# Reading a minibinder interface, swap by swap

A phenylalanine juts from a helix of the target, a multidrug ABC transporter ATP-binding protein from Flavobacteriia. Nearby valine, leucine and tyrosine side chains form a hydrophobic patch with a polar, charged rim. A helical minibinder of 76 residues is modelled across it.

Target sequence: MSIEINQISKSFNNQLALKNISFKINKGEIVGFLGPNGAGKTTLMRIICGYIKQNIGSIKICSLDKDSNEELVKSKIGYLAENNPLYKNMYIKEYLLFVGKLYNVNNLQNCVLKVMKQTGLLNEKNKKIQQLSKGFKQRVGLAAALIHNPEILILDEPTTGLDPNQLIEIRNLILELAKNKTILFSTHILQEVEKICDRIIIINNGEIIDDQSVSNLTKTKTSIENYFIKKTSI

Starting binder: MRRRSSSSSILDRLRPNTDFYRQFLDNFPVNGSKKKKLLKAIDKFEEEFEAADGITEEELESFIDSLFKRLYRALE

Co-folded model of the target and the binder:
Amino acid sequence: MSIEINQISKSFNNQLALKNISFKINKGEIVGFLGPNGAGKTTLMRIICGYIKQNIGSIKICSLDKDSNEELVKSKIGYLAENNPLYKNMYIKEYLLFVGKLYNVNNLQNCVLKVMKQTGLLNEKNKKIQQLSKGFKQRVGLAAALIHNPEILILDEPTTGLDPNQLIEIRNLILELAKNKTILFSTHILQEVEKICDRIIIINNGEIIDDQSVSNLTKTKTSIENYFIKKTSI
Amino acid sequence: MRRRSSSSSILDRLRPNTDFYRQFLDNFPVNGSKKKKLLKAIDKFEEEFEAADGITEEELESFIDSLFKRLYRALE
Repeated sequence: MSIEINQISKSFNNQLALKNISFKINKGEIVGFLGPNGAGKTTLMRIICGYIKQNIGSIKICSLDKDSNEELVKSKIGYLAENNPLYKNMYIKEYLLFVGKLYNVNNLQNCVLKVMKQTGLLNEKNKKIQQLSKGFKQRVGLAAALIHNPEILILDEPTTGLDPNQLIEIRNLILELAKNKTILFSTHILQEVEKICDRIIIINNGEIIDDQSVSNLTKTKTSIENYFIKKTSI
Repeated sequence: MRRRSSSSSILDRLRPNTDFYRQFLDNFPVNGSKKKKLLKAIDKFEEEFEAADGITEEELESFIDSLFKRLYRALE
């Protein structure tokens, strides 16, 4: 069991953002996390990654309670935020060395080379981050999320704003990483769910409203897009 | 020597660094001790940069490159 969410609730200024959320993600699954903007996706992802704390409920990561094992749990998770802040004046290698230092990564020079190769950054290695296209900036963010070799990847809108060629490349990278990692992946691009995910979880107004395998939907010849619209509509 | 901007060019160049710092720390769950060290290193960098009024573009590039080294050293 990679991720176990037990009855999570979260409020901001007495406004309930998450309402008794429960689900489990098995090791090696690629799970699509779907919902309208404001439904609670980013809030839950930030709670999982340890950036903010839930008001009620518990989370286990690789069978460890998140709140009792904060540093160890954070070492098992790589997070790509929707807004991926990068230090524009650093070279890619310098940035990755800095992030790896924050995680106390052993053999750091070799780890930086490995993630640059995994993410296709070697030909860009002599550029400052400010010189990179949006697609390459996303690859730097993904490389930073990978530097400590996490078991779990949490990817918030990783393909948003990419041109079609960049989107295909990031999709293929996600599929390759999924061979050895558990992935929780949010997107507004529902066609990507059909191509990448084993399973979808739909959140609306802070509640889980569905949790279903993609193969079941494809057997019924129902598009993920039509299914999503049906589930989130009245 | 390159033309300086109409606003305070030193502060404008440090403002992107300050925004990067906030965004960077918000995305990483660094412990309070490491966070305090990084904050202190950035504050010191900003103070030194403001005190170096009249910096050339070449000196600004060198100073920006030094920020990474300062942050890295602040972690040990």

Nothing here is measured: the structures are computed, and each swap's effect is inferred from them. Every mutant is compared with the parent, the best design so far. Swaps are always in the binder, and target residues are marked as such.

## Phe24Ala + Asn27Gln

Phe24Ala + Asn27Gln modifies the binder's second helix, and predicted affinity falls. Binder Phe24 starts against target Tyr95, Phe98, Val99 and Leu102, while the backbone of binder Asn27 hydrogen-bonds to target Tyr51. The mutant cannot be placed reliably, so it offers no contacts to interpret. The starting design remains the parent.

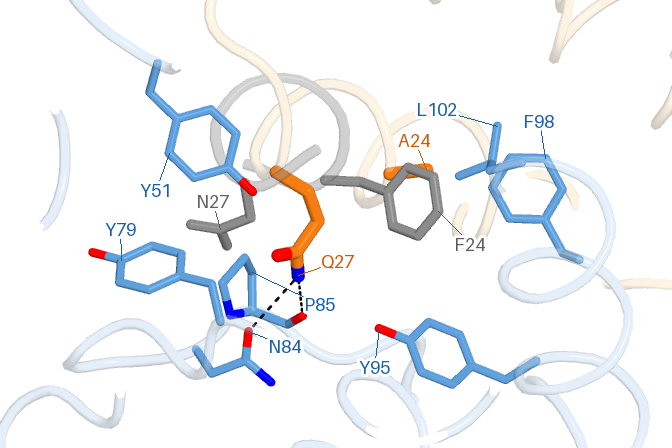
Phe24Ala + Asn27Gln, with old side chains in gray, new ones in orange, and target residues including Tyr51, Phe98 and Leu102 in blue. Here and below, any dashes link polar atoms that lie close in one sampled model; some don't hold up in repeat predictions, and the text doesn't count them.

## Asn27Gln

The Asn27Gln mutant is predicted to associate more readily than the parent. Glutamine still rests against target Tyr51 but hydrogen-bonds through its side chain, perhaps thanks to its longer reach. Binder Tyr21 also gains a hydrogen bond to the backbone of target Pro85. This mutant becomes the parent, and its result implicates Phe24Ala in the previous loss.

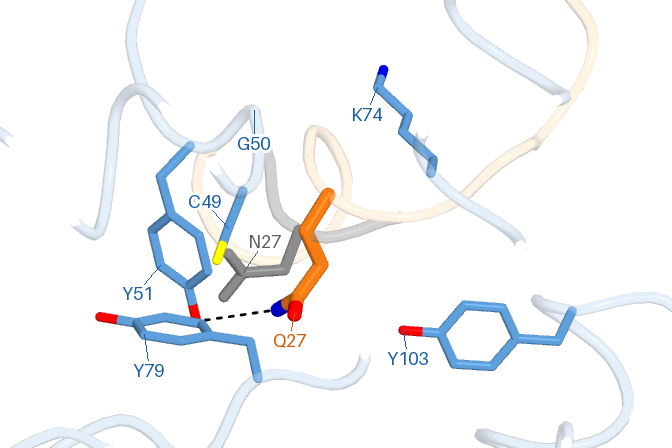
Asn27Gln near target Tyr51 and Lys74, with the old binder overlaid on the new pose.

## Phe28Tyr + Tyr72Leu

With Phe28Tyr + Tyr72Leu, the binder is expected to bind less avidly. At loop position 28, tyrosine keeps the contacts with target Val99, Leu102 and Tyr103, but brings a hydroxyl into greasy surroundings. At position 72, in the fourth helix, leucine keeps target Phe98 and Lys101 but loses target Leu97. Either swap could be responsible, and neither is kept.

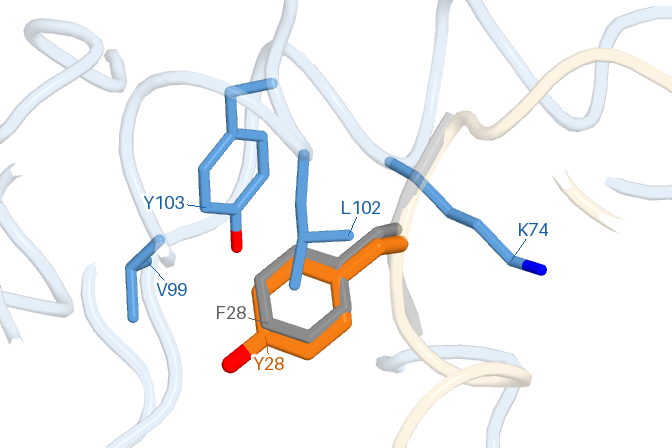
Phe28Tyr among target Val99, Leu102 and Tyr103.

## Pro29Tyr

Upon Pro29Tyr, the complex is predicted to form less readily. Binder Pro29, in the loop after the second helix, nestles among target Glu71, Lys74, Ser75 and Tyr103. Of these, tyrosine reaches only Lys74. Proline's compact ring probably both fits the site and restrains the loop. The parent stands.

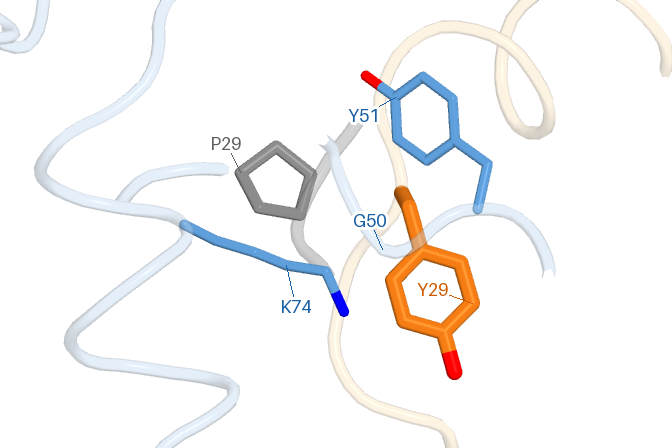
Pro29Tyr near target Tyr51 and Lys74, with the old binder overlaid on the new pose.

## Pro29Leu

As a result of Pro29Leu, much predicted affinity is lost. Leucine leaves proline's partners for target Leu102, and the binder shifts position. Hydrophobicity alone seems a poor substitute for proline's shape, and the swap is dropped.

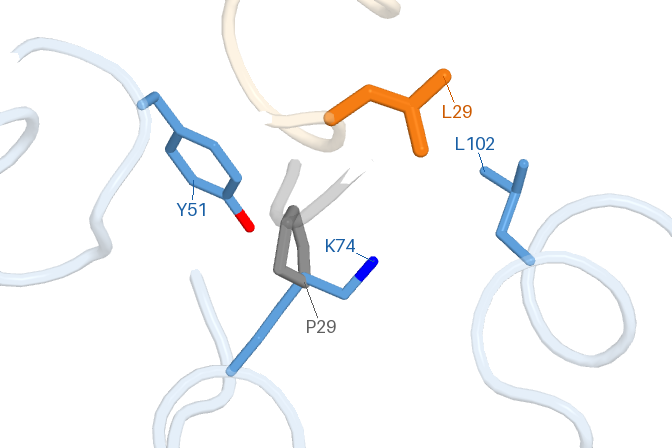
Pro29Leu near target Lys74 and Leu102, with the old binder overlaid on the new pose.

## Asp26Thr

Asp26Thr modifies the second helix, and predicted affinity holds about steady. The hydrogen bond to target Lys74 survives, as it uses the binder's backbone. Threonine adds a bond to the backbone of target Gly50, while binder Tyr21 lets go of target Pro85. These changes may cancel, or may matter little. The parent is unchanged.

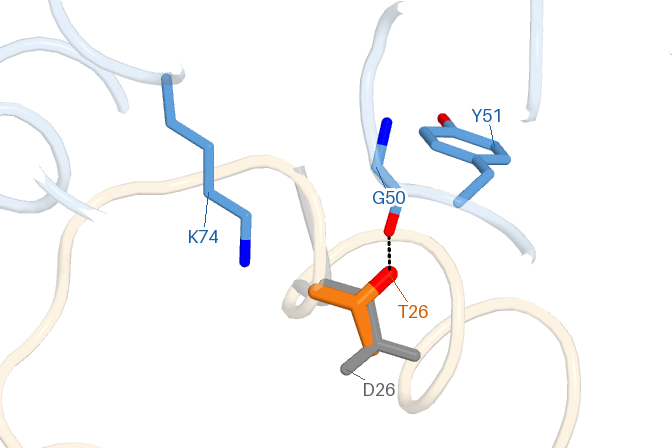
Asp26Thr beside target Gly50, Tyr51 and Lys74.

## Pro29Ile

The Pro29Ile mutant is predicted to associate less readily than the parent. Isoleucine touches target Cys49 and Lys74 but gives up proline's other partners, and the pose moves. Aromatic and aliphatic replacements alike fall short, suggesting that the loop depends on proline's constrained geometry. Proline stays.

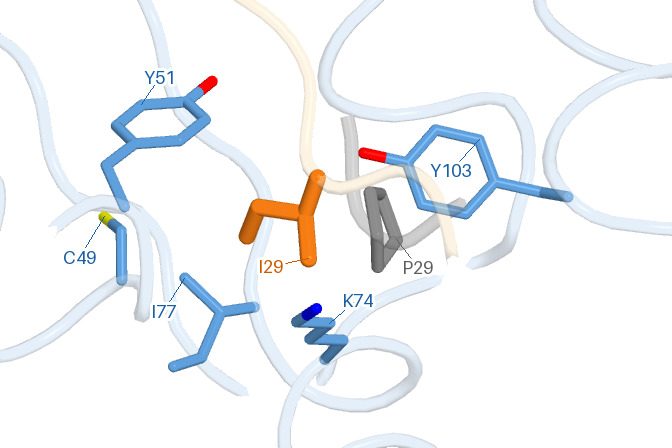
Pro29Ile near target Cys49 and Lys74, with the old binder overlaid on the new pose.

## Tyr72Ile

With Tyr72Ile, the binder is expected to bind more avidly. Tyrosine lies against target Leu97, Phe98 and Lys101, whereas isoleucine meets target Met90 and Phe98, a nonpolar surface that may suit a compact, branched side chain. Elsewhere, binder Glu61 gains a salt bridge to target Lys88, and binder Asn31 a hydrogen bond to target Glu71, so the benefit need not be wholly local. The swap joins Asn27Gln in the parent.

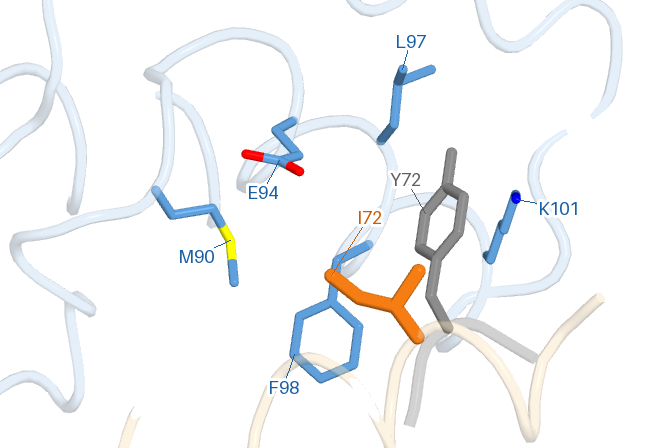
Tyr72Ile beside target Met90, Leu97, Phe98 and Lys101.

## Phe24Ala

Upon Phe24Ala alone, the complex is predicted to form far less readily. In this parent the ring lies against target Tyr51 and Pro85. Alanine only grazes target Tyr87, and the binder slides. A methyl group presumably cannot supply the broad surface that an aromatic ring offers these cyclic side chains. Phenylalanine stays.

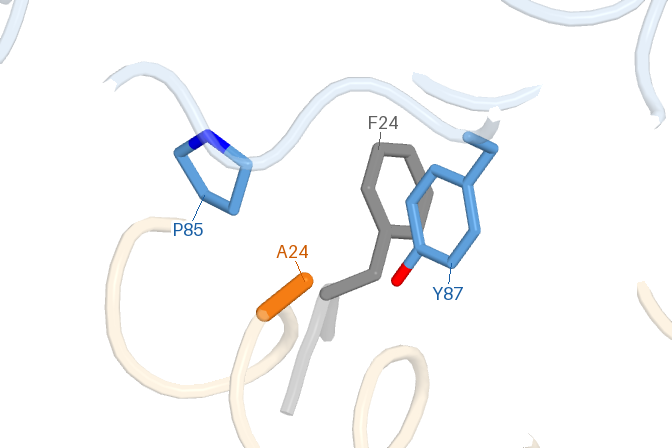
Phe24Ala near target Pro85 and Tyr87, with the old binder overlaid on the new pose.

## Leu38Val

As a result of Leu38Val, predicted affinity drops sharply. Binder Leu38, in the third helix, merely brushes target Leu102, and valine makes no lasting contact. That small difference hardly explains the loss. Leucine may support the binder's own fold, which would fit the changes at distant contacts, and valine is also less suited to helices. The swap is dropped.

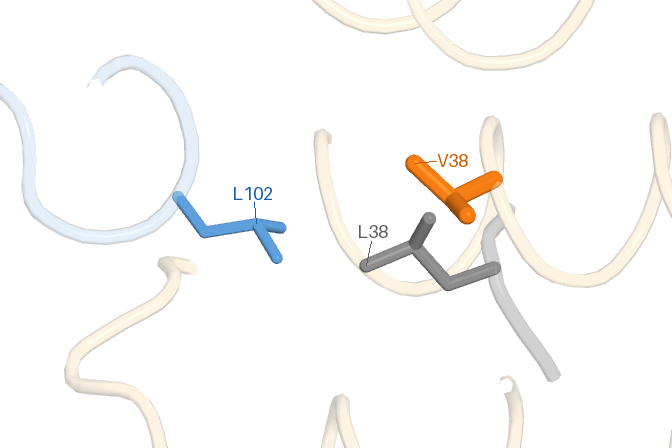
Leu38Val with target Leu102.

## Phe20Thr + Asp26Ile

Phe20Thr + Asp26Ile modifies the second helix, and predicted affinity falls. Threonine, like phenylalanine, touches target Pro85. Isoleucine keeps the backbone bond to target Lys74 and adds contact with target Tyr51. Farther away, binder Ile72 loses target Phe98, but the contacts give no clear cause and single out neither swap. The parent stands.

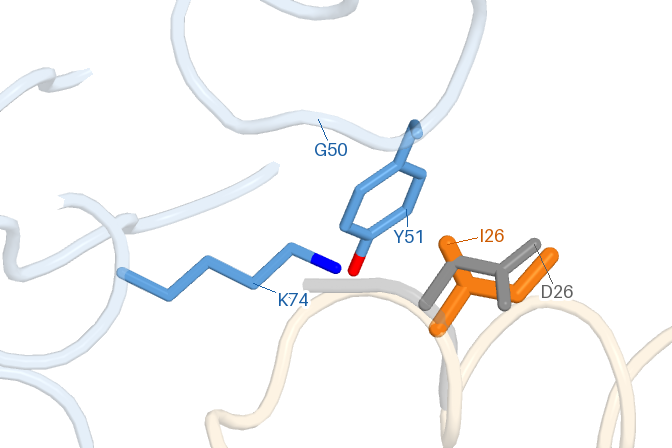
Asp26Ile beside target Gly50, Tyr51 and Lys74.

## Gln27Lys

The Gln27Lys mutant is predicted to associate far less readily than the parent. Lysine still leans on target Tyr51 but loses the hydrogen bond, and binder Asn31 loses its bond to target Glu71. A positive charge near target Lys74 may also be less welcome than a neutral amide. Glutamine stays.

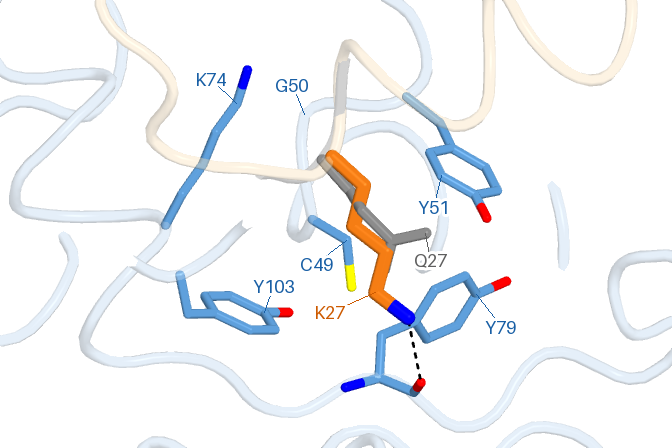
Gln27Lys among target Tyr51, Lys74 and Tyr79.

## Ser5Leu + Phe20Glu

With Ser5Leu + Phe20Glu, the binder is expected to bind much as before. Position 5, in the first helix, has no lasting target contact with either side chain. Glutamate at position 20 still touches target Pro85, suggesting that this contact needs no aromatic ring. The salt bridge from binder Glu61 to target Lys88 disappears without evident net cost. The parent is unchanged.

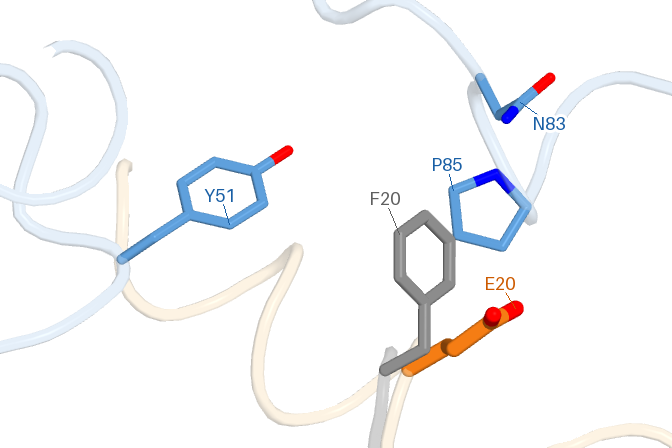
Phe20Glu near target Tyr51, Asn83 and Pro85.

## Phe20Glu + Phe68Lys

Upon Phe20Glu + Phe68Lys, the complex is predicted to form more readily. Binder Phe68, in the fourth helix, contacts target Tyr87, Met90 and Phe98. Lysine instead lies along target Asn89, Met90 and Glu94, hydrogen-bonding to the backbone of the first and forming a salt bridge with the last. Its nonpolar stem and charged tip seem well matched to this rim.

Glutamate again touches target Pro85. Its apparent neutrality alongside Ser5Leu points toward the lysine, though Phe68Lys is not tested alone. Both swaps enter the parent.

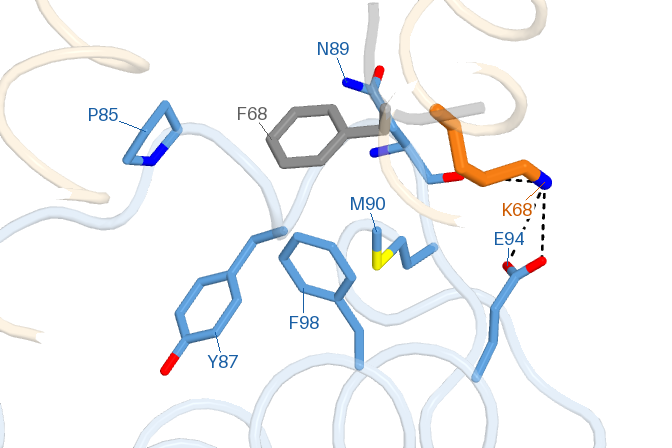
Phe68Lys beside target Asn89, Met90, Glu94 and Phe98.

## Val30Ala

As a result of Val30Ala, predicted affinity is lost. This loop valine rests on target Leu102, whereas alanine only skims target Glu71. Trimming the side chain probably uncovers part of the hydrophobic patch. Valine stays.

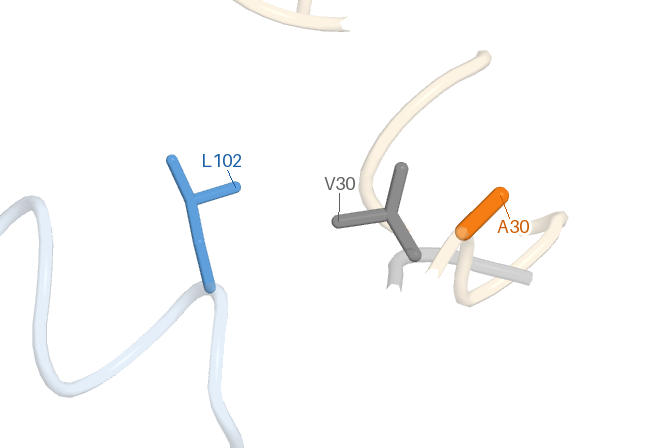
Val30Ala with target Leu102.

## Tyr21Gln

Tyr21Gln modifies the second helix, and predicted affinity rises. Glutamine keeps tyrosine's contacts with target Pro85 and Leu86 and adds a hydrogen bond to that proline's backbone, which its flexible amide may reach more easily. Binder Gln27 loses its bond to target Tyr51, so that bond appears dispensable here. The swap is kept.

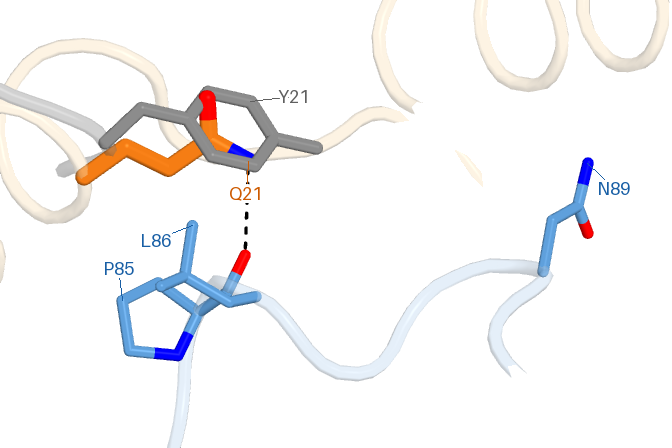
Tyr21Gln beside target Pro85, Leu86 and Asn89.

## Phe20Glu + Tyr21Gln + Asn27Gln + Phe68Lys + Tyr72Ile

These swaps together make the best design overall. It is predicted to bind far better than the start, and its interface is modelled with confidence.

Final binder: MRRRSSSSSILDRLRPNTDEQRQFLDQFPVNGSKKKKLLKAIDKFEEEFEAADGITEEELESFIDSLKKRLIRALE

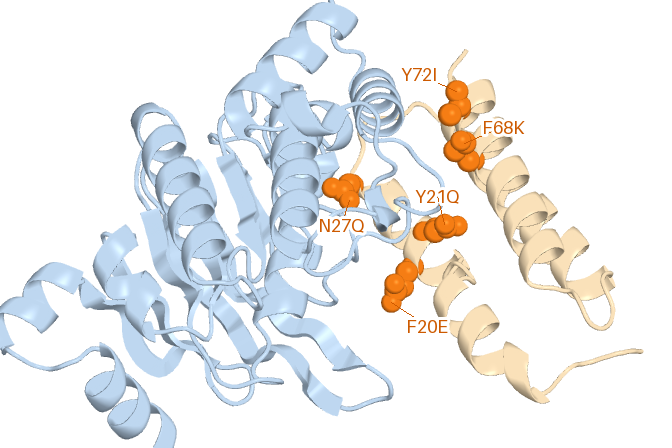
The whole final complex, with the target in pale blue, the binder in pale orange, and side chains that differ from the start as orange spheres.

## What this target wants

The predictions favor nonpolar cover over target Phe98, Leu102 and Tyr103, supplied by binder Phe28, Val30, Leu38, Leu71 and Leu75, although the last two are untested. They also favor an aromatic ring at binder position 24, against target Tyr51 and Pro85, and proline at position 29, beside target Lys74.

Around the rim, they favor neutral amides at binder positions 21 and 27, a compact isoleucine at 72, and probably lysine at 68, facing target Glu94. Binder position 20 appears to tolerate glutamate, and 26 tolerates threonine.

They argue against shrinking binder Phe24, Val30 or Leu38, replacing binder Pro29 with a bulky side chain, or putting lysine at binder position 27.